Let's begin with a 65-residue minibinder and the way it sits on its target, the RNA-binding protein Hfq from Burkholderiaceae.

The target sequence: MQPKQSLPQNEFLNAARKERKRVEVYLVNGVRLTGSIASFDQFVVMLSSPGGGMQTIYKSAISTIQVQTAARQAGSSTRPPARDSRP

The starting design: SDAAAERAVAPIVQVLTALVSRGSPRSRRRLRRVFRQALRRYRGNPSARRILTSVFRLLMRLLDD

The two are predicted to dock like this:
């Protein structure tokens, strides 16, 4: 059924990269990172921040990614982990 | 497994990423050297080698820009 993996995530990543959009990356441990997408492939996303830093983020560590837009600021946020109770 | 491989190579991935973030004129040469050493260390771990290769490729591309 699914060709490989999250097609919407790859489409999102590519569009956000090309348009140089600022994104929020929510990690499975509840950490939120912000920046722009410098590059990505099947394993990682490389996030660039305005301070010049580069972060390599494993896709397996990502809960969700979203673009900050005024039109949908409230609705697309992944619910933070309700409790920090993951083992 | 992939999760174990990710944990095993994470420090090396951080080193590789830092080499690109600094923007040194020697960054490409150092990136290749660290990458080759890492591949030798993980000769018996295909998952680790795939991750290292993925990261190396992306970082080399960023240096070319």
């Amino acid at each position: 059924m699914q060709p490989k993996q999250s097609l919407p995530q790859n489409e999102f990543l590519n569009a956000a990269r090309k348009e140089r959009k600022r994104v929020e990356v929510y990690l499975v441990n509840g950490v939120r990172l912000t920046g722009s997408i410098a590059s990505f492939d099947q394993f990682v996303v490389m996030l660039s921040s305005p301070g010049g830093g580069m972060q390599t983020i494993y896709k397996s560590a990502i809960s969700t990614i979203q673009v900050q837009t005024a039109a949908r600021q409230a609705g697309s946020s992944t619910r933070p982990p309700a409790r920090d109770s993951r083992p | 497994s992939d999760a174990a491989a990710e944990r095993a190579v994470a420090p090396i991935v951080q080193v590789l990423t830092a080499l690109v973030s600094r923007g040194s004129p020697r960054s490409r040469r150092r990136l290749r050297r660290v990458f080759r050493q890492a591949l030798r260390r993980y000769r018996g771990n295909p998952s680790a080698r795939r991750i290292l290769t993925s990261v190396f490729r992306l970082l080399m591309r960023l240096l070319d820009d």

Every structure and every effect on binding here is computed, not measured.

The binder rests its first and third helices against Hfq's strands and a neighbouring loop. On the first helix, Glu6 lies against target Tyr58, makes a backbone hydrogen bond with it, and also bonds to target Ser60. Further along, binder Val13 and Thr17 meet target Thr56, while Thr17 and Ser21 reach target Met54.

On the third helix, Arg50 and Ser54 touch target Phe43, and Ser54 hydrogen-bonds to target Asp41. Binder Val55, Leu58, Leu59 and Leu62 cover a largely hydrophobic patch that includes the target's Ala38, Phe40, Val44, Met46 and Met54.

Each trial makes replacements in the best design so far, which we'll call the template.

## Trial 1: V13I

Following V13I, the predicted complex is more stable. Valine and isoleucine both rest on target Thr56, so the partner is unchanged. Isoleucine has one more carbon, which probably lets it fit more snugly against that strand. Ile13 goes into the template.

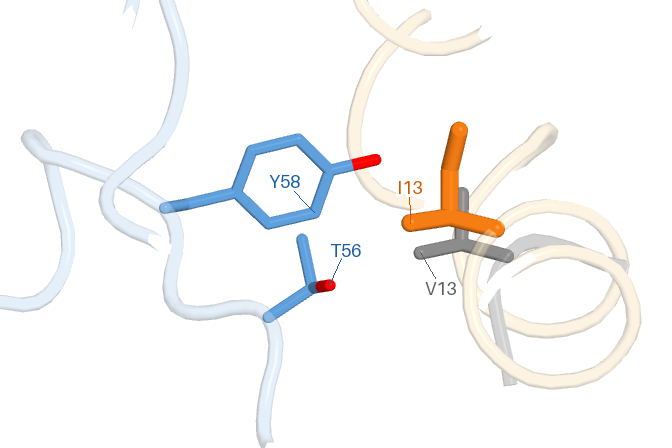
V13I beside target Thr56 and Tyr58, with the old side chain gray, the new one orange and target residues blue. Dashes in these pictures mark polar contacts in a single prediction; the discussion ignores those that don't recur across predictions.

## Trial 2: T17S

Next is T17S, and its predicted consequence for complex formation is a loss. Serine keeps the hydrogen bond to target Thr56 but gives up threonine's packing against target Met54 and Thr56. The missing methyl group apparently matters, and we keep Thr17.

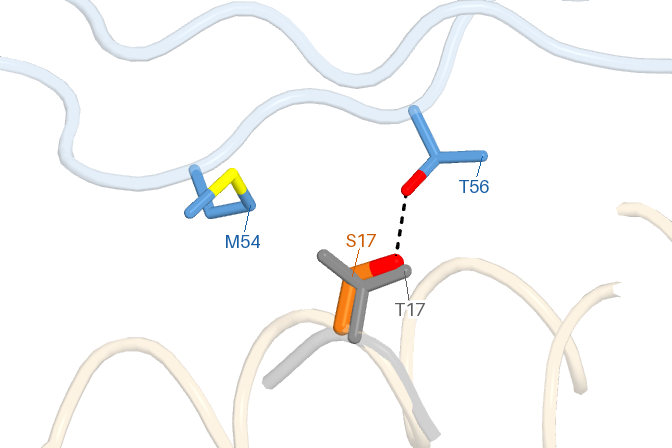
T17S beside target Met54 and Thr56.

## Trial 3: E6W

It would seem that E6W leaves predicted affinity far lower. Glutamate hydrogen-bonds with target Tyr58 and Ser60, and a bulky indole may be unable to preserve that arrangement. The variant cannot be placed reliably on Hfq, so its contacts are unknown. Glu6 stays.

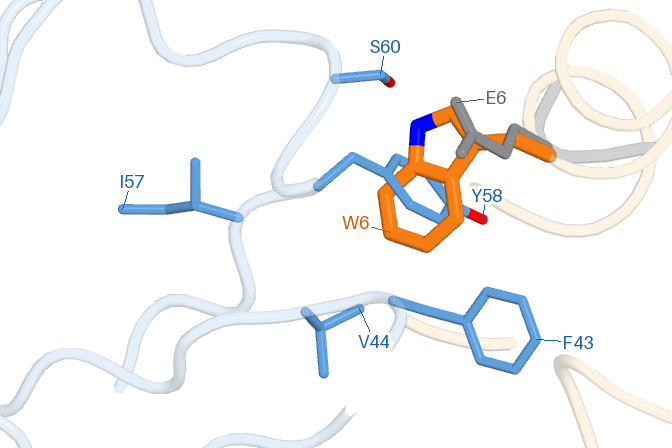
E6W laid onto the template's pose, near target Phe43, Val44, Tyr58 and Ser60.

## Trial 4: V9Y/L58Q

Grafting V9Y/L58Q onto the template greatly loosens its modelled grip, and no dependable binding arrangement emerges. In the template, Val9 only grazes target Tyr58, while Leu58 packs against target Phe40, Asp41 and Met46. Tyrosine may crowd the interface, or polar glutamine may suit that greasy patch poorly. We can't separate the two, and neither is kept.

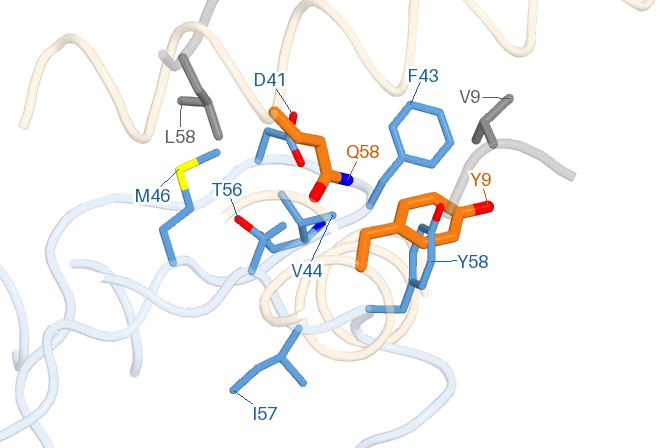
V9Y/L58Q laid onto the template's pose, with target residues including Asp41, Met46 and Tyr58.

## Trial 5: S21E

Predicted affinity after S21E stands far below that of the template. Serine hydrogen-bonds to the backbone of target Met54, whereas with glutamate the whole binder's placement becomes uncertain. That leaves no new contacts to explain the drop. Ser21 remains.

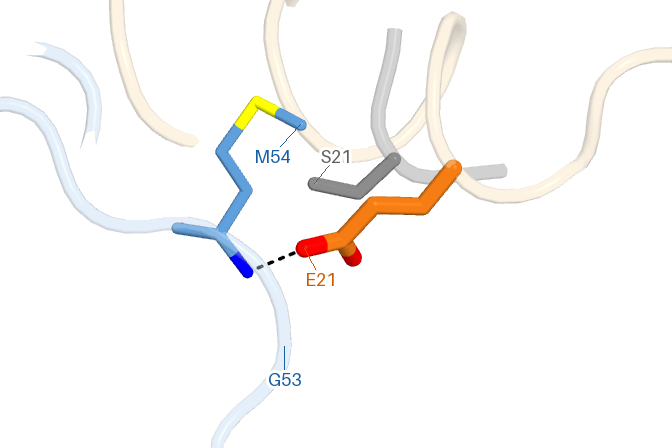
S21E beside target Gly53 and Met54.

## Trial 6: G44R/L62Y

With G44R/L62Y, the modelled complex becomes more stable. Binder position 44, in a loop, has no lasting target contact before or after. At position 62, leucine only skims the surface, but tyrosine settles against target Ala38, Met46 and Met54. Binder Leu58 also gains contact with target Ser39.

A broad ring suits flexible methionine side chains, so tyrosine is a plausible contributor, though it isn't tested alone. Both replacements carry forward.

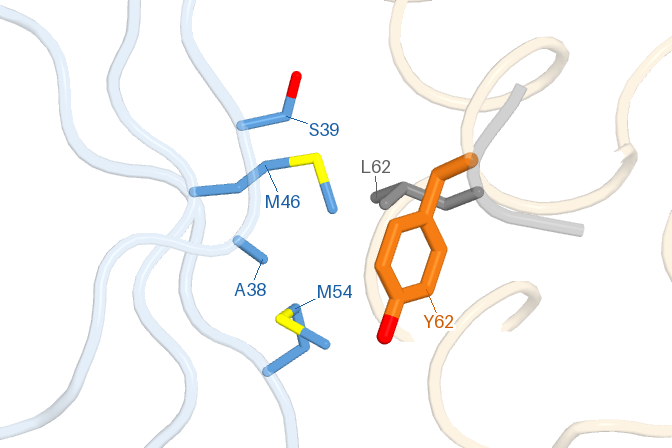
L62Y among target Ala38, Ser39, Met46 and Met54.

## Trial 7: V9H/S54R

For V9H/S54R, the computed consequence is a large loss in complex formation, with no trustworthy pose. The binder's small Ser54 bonds to target Asp41 and fits against target Phe43. Arginine could pair with aspartate in principle, but may be too big here. Histidine at position 9, near target Tyr58, could also be responsible. Both are dropped.

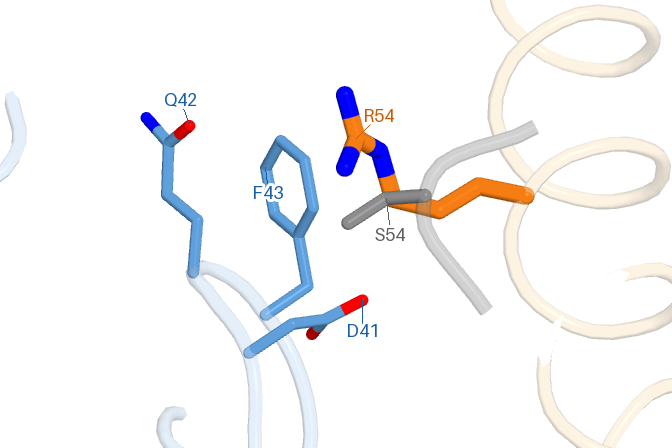
S54R beside target Asp41, Gln42 and Phe43.

## Trial 8: L59M

L59M appears to leave expected affinity higher. Like leucine, methionine lies against target Met46, but binder Val55 now gains a backbone hydrogen bond with target Asp41. Perhaps the unbranched, more flexible side chain lets the helix seat itself better. Met59 joins the template.

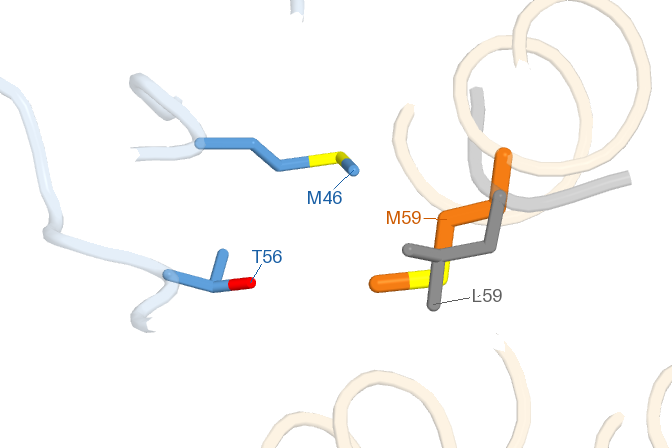
L59M beside target Met46 and Thr56.

## Trial 9: V15A

Putting V15A into the template leaves its predicted grip essentially unchanged. Although this position is on the first helix, neither side chain steadily touches Hfq, which probably explains the indifference. We keep Val15.

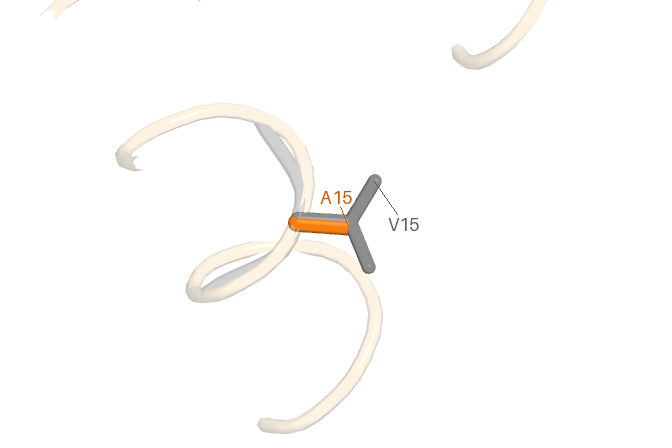
V15A, with no target residue close enough to be drawn.

## Trial 10: S21M

Computed affinity after S21M is about level with the template's. By now, binder Ser21 only brushes target Gly53 and Met54. Methionine packs against both, yet the added contact brings no evident benefit, and serine stays.

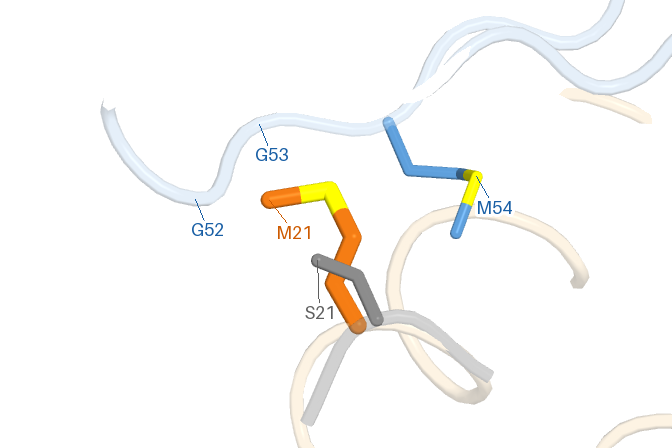
S21M near target Gly52, Gly53 and Met54.

## Trial 11: S21E

Following S21E on the present template, the predicted complex is about equally stable. Glutamate lies against target Gly53 and Met54 and hydrogen-bonds to the latter's backbone.

Recall that this same replacement is very costly in trial 5. The template has since acquired G44R/L62Y and L59M, and may now be anchored well enough to accommodate it. Still, glutamate isn't adopted.

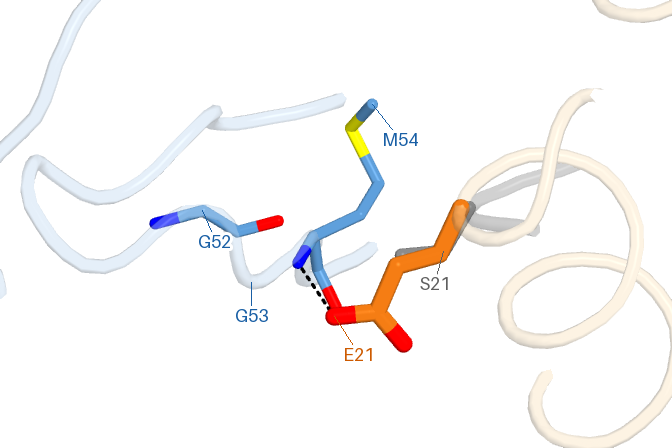
S21E near target Gly52, Gly53 and Met54.

## Trial 12: A3L

Now A3L, and its predicted effect on complex formation: no real difference. Alanine has no regular partner on Hfq, and leucine just reaches target Ser60, presumably too lightly to matter. Ala3 remains.

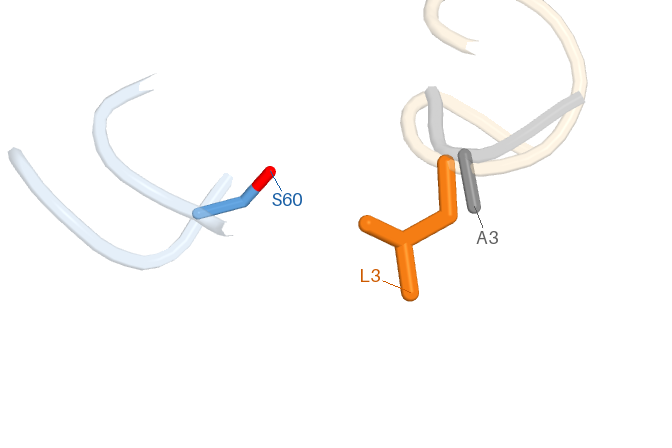
A3L near target Ser60.

## Trial 13: R61D

R61D seems to leave modelled affinity where it was. Arginine's glancing contact with target Phe40 disappears with aspartate. Even reversing the charge has little effect, suggesting that this position is peripheral. The template keeps Arg61.

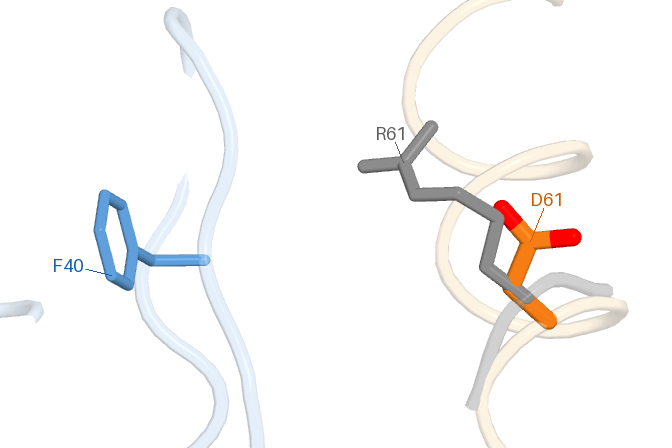
R61D near target Phe40.

## Trial 14: D2Q/R44H

Adding D2Q/R44H leaves the template's computed hold much the same. Glutamine at position 2 packs against target Phe43, which aspartate only grazes, while binder position 44 still has no steady contact. The extra packing comes with no net gain, and neither replacement is retained.

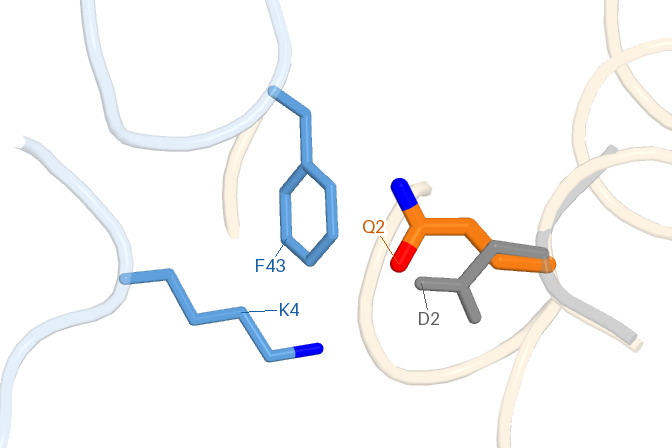
D2Q near target Lys4 and Phe43.

## Trial 15: E6W

Expected affinity after E6W falls far below that of the current template. This time we have contacts to examine. Tryptophan packs against target Val44 and Tyr58, but the hydrogen bonds to target Tyr58 and Ser60 are gone. So is the backbone bond between binder Val55 and target Asp41.

The ring apparently disturbs the fit beyond its own helix, and its packing doesn't repay the lost bonds. Glu6 stays again.

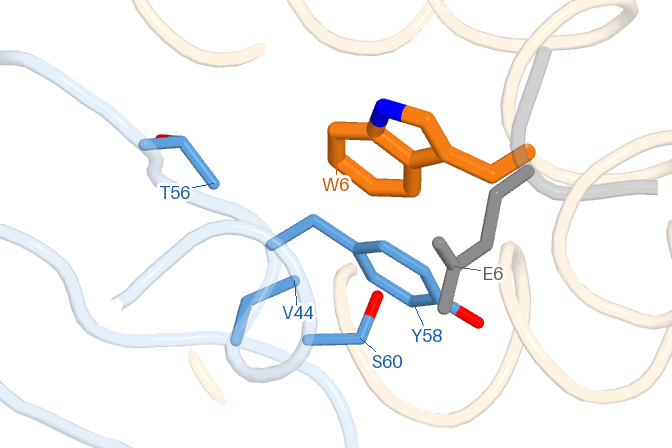
E6W among target Val44, Thr56, Tyr58 and Ser60.

## Trial 16: R61H

After R61H, the modelled complex is about as stable as before. Histidine loses arginine's faint touch on target Phe40, which again seems dispensable. The template is unchanged.

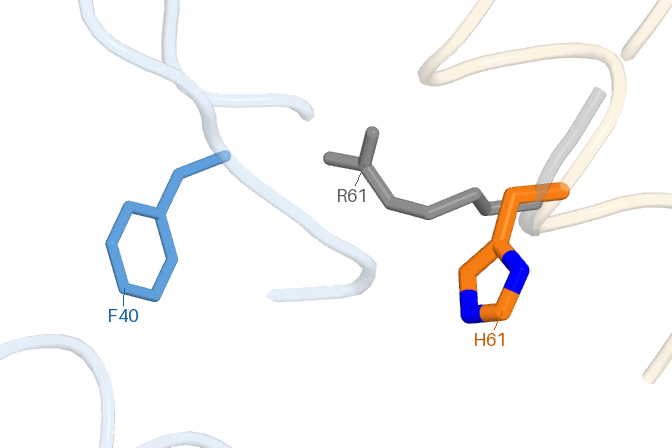
R61H near target Phe40.

## Trial 17: S21Q

As for S21Q, it makes no appreciable difference to predicted complex formation. Glutamine packs against target Gly53 and Met54 and bonds to the Met54 backbone, just as glutamate does in trial 11. The contacts don't tell us why this yields no gain. We stay with serine.

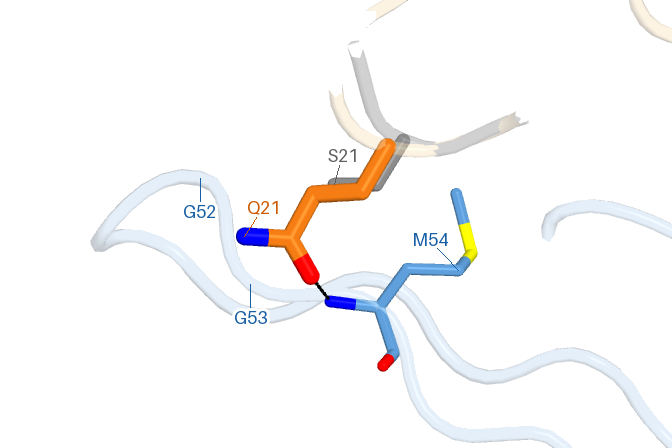
S21Q near target Gly52, Gly53 and Met54.

## Trial 18: R61E

It would seem that R61E leaves predicted affinity about where it was. Glutamate, like aspartate and histidine, lacks arginine's marginal contact with target Phe40. Hfq appears to have little preference for charge here, and Arg61 remains.

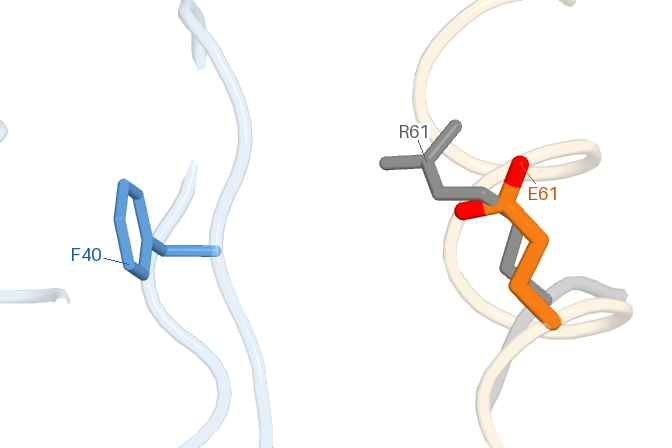
R61E near target Phe40.

## Trial 19: I51M

Grafting I51M onto the template loosens its predicted grip. Both side chains lie against target Phe43, so the contacts alone don't explain the loss. Branched, more rigid isoleucine may match that ring better than flexible methionine does. We keep Ile51.

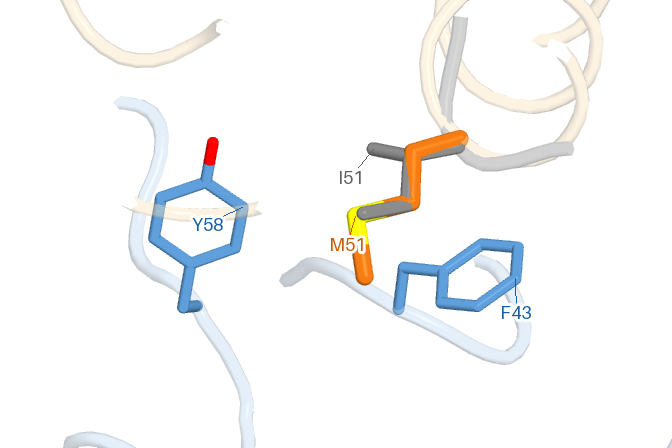
I51M near target Phe43 and Tyr58.

## The design and its target

The best design overall carries V13I/G44R/L59M/L62Y. It is predicted to bind far better than the starting design, and its interface is modelled with confidence.

Its sequence: SDAAAERAVAPIIQVLTALVSRGSPRSRRRLRRVFRQALRRYRRNPSARRILTSVFRLMMRYLDD

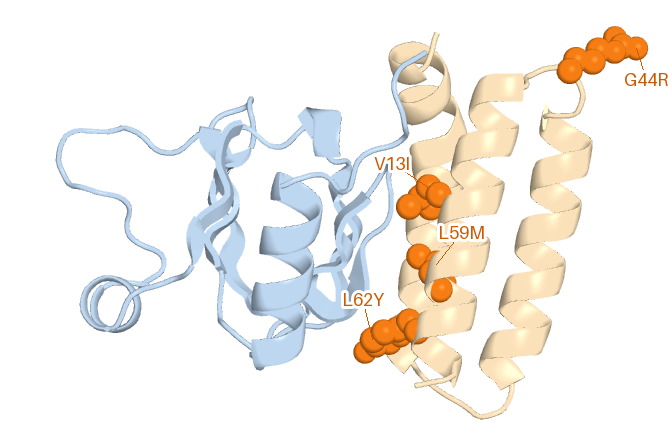
The whole final complex, with the target pale blue, the binder pale orange and side chains that differ from the start as orange spheres.

So what does Hfq want from a binder? On the first helix, the predictions favor hydrogen bonds combined with close packing. That means glutamate at position 6 for target Tyr58 and Ser60, isoleucine at 13 against target Thr56, and threonine at 17, offering both a hydroxyl and a methyl to the target's Met54–Thr56 strand.

On the third helix, they favor branched Ile51 against target Phe43 and small, polar Ser54 beside target Asp41. Binder Val55, Leu58 and Met59 provide hydrophobic cover for the target's Phe40, Val44 and Met46. Aromatic Tyr62 extends that cover to target Ala38 and Met54, although its gain is seen only together with G44R.

The predictions argue against tryptophan at binder position 6, serine at 17 and methionine at 51, and against the pairs V9Y/L58Q and V9H/S54R. The replacements tried at binder positions 2, 3, 15 and 61 offer little, and longer side chains at 21 are at best neutral. What the predictions favor is a closer hydrophobic fit along the target's strands, with the hydrogen bonds of binder Glu6, Thr17 and Ser54 left intact.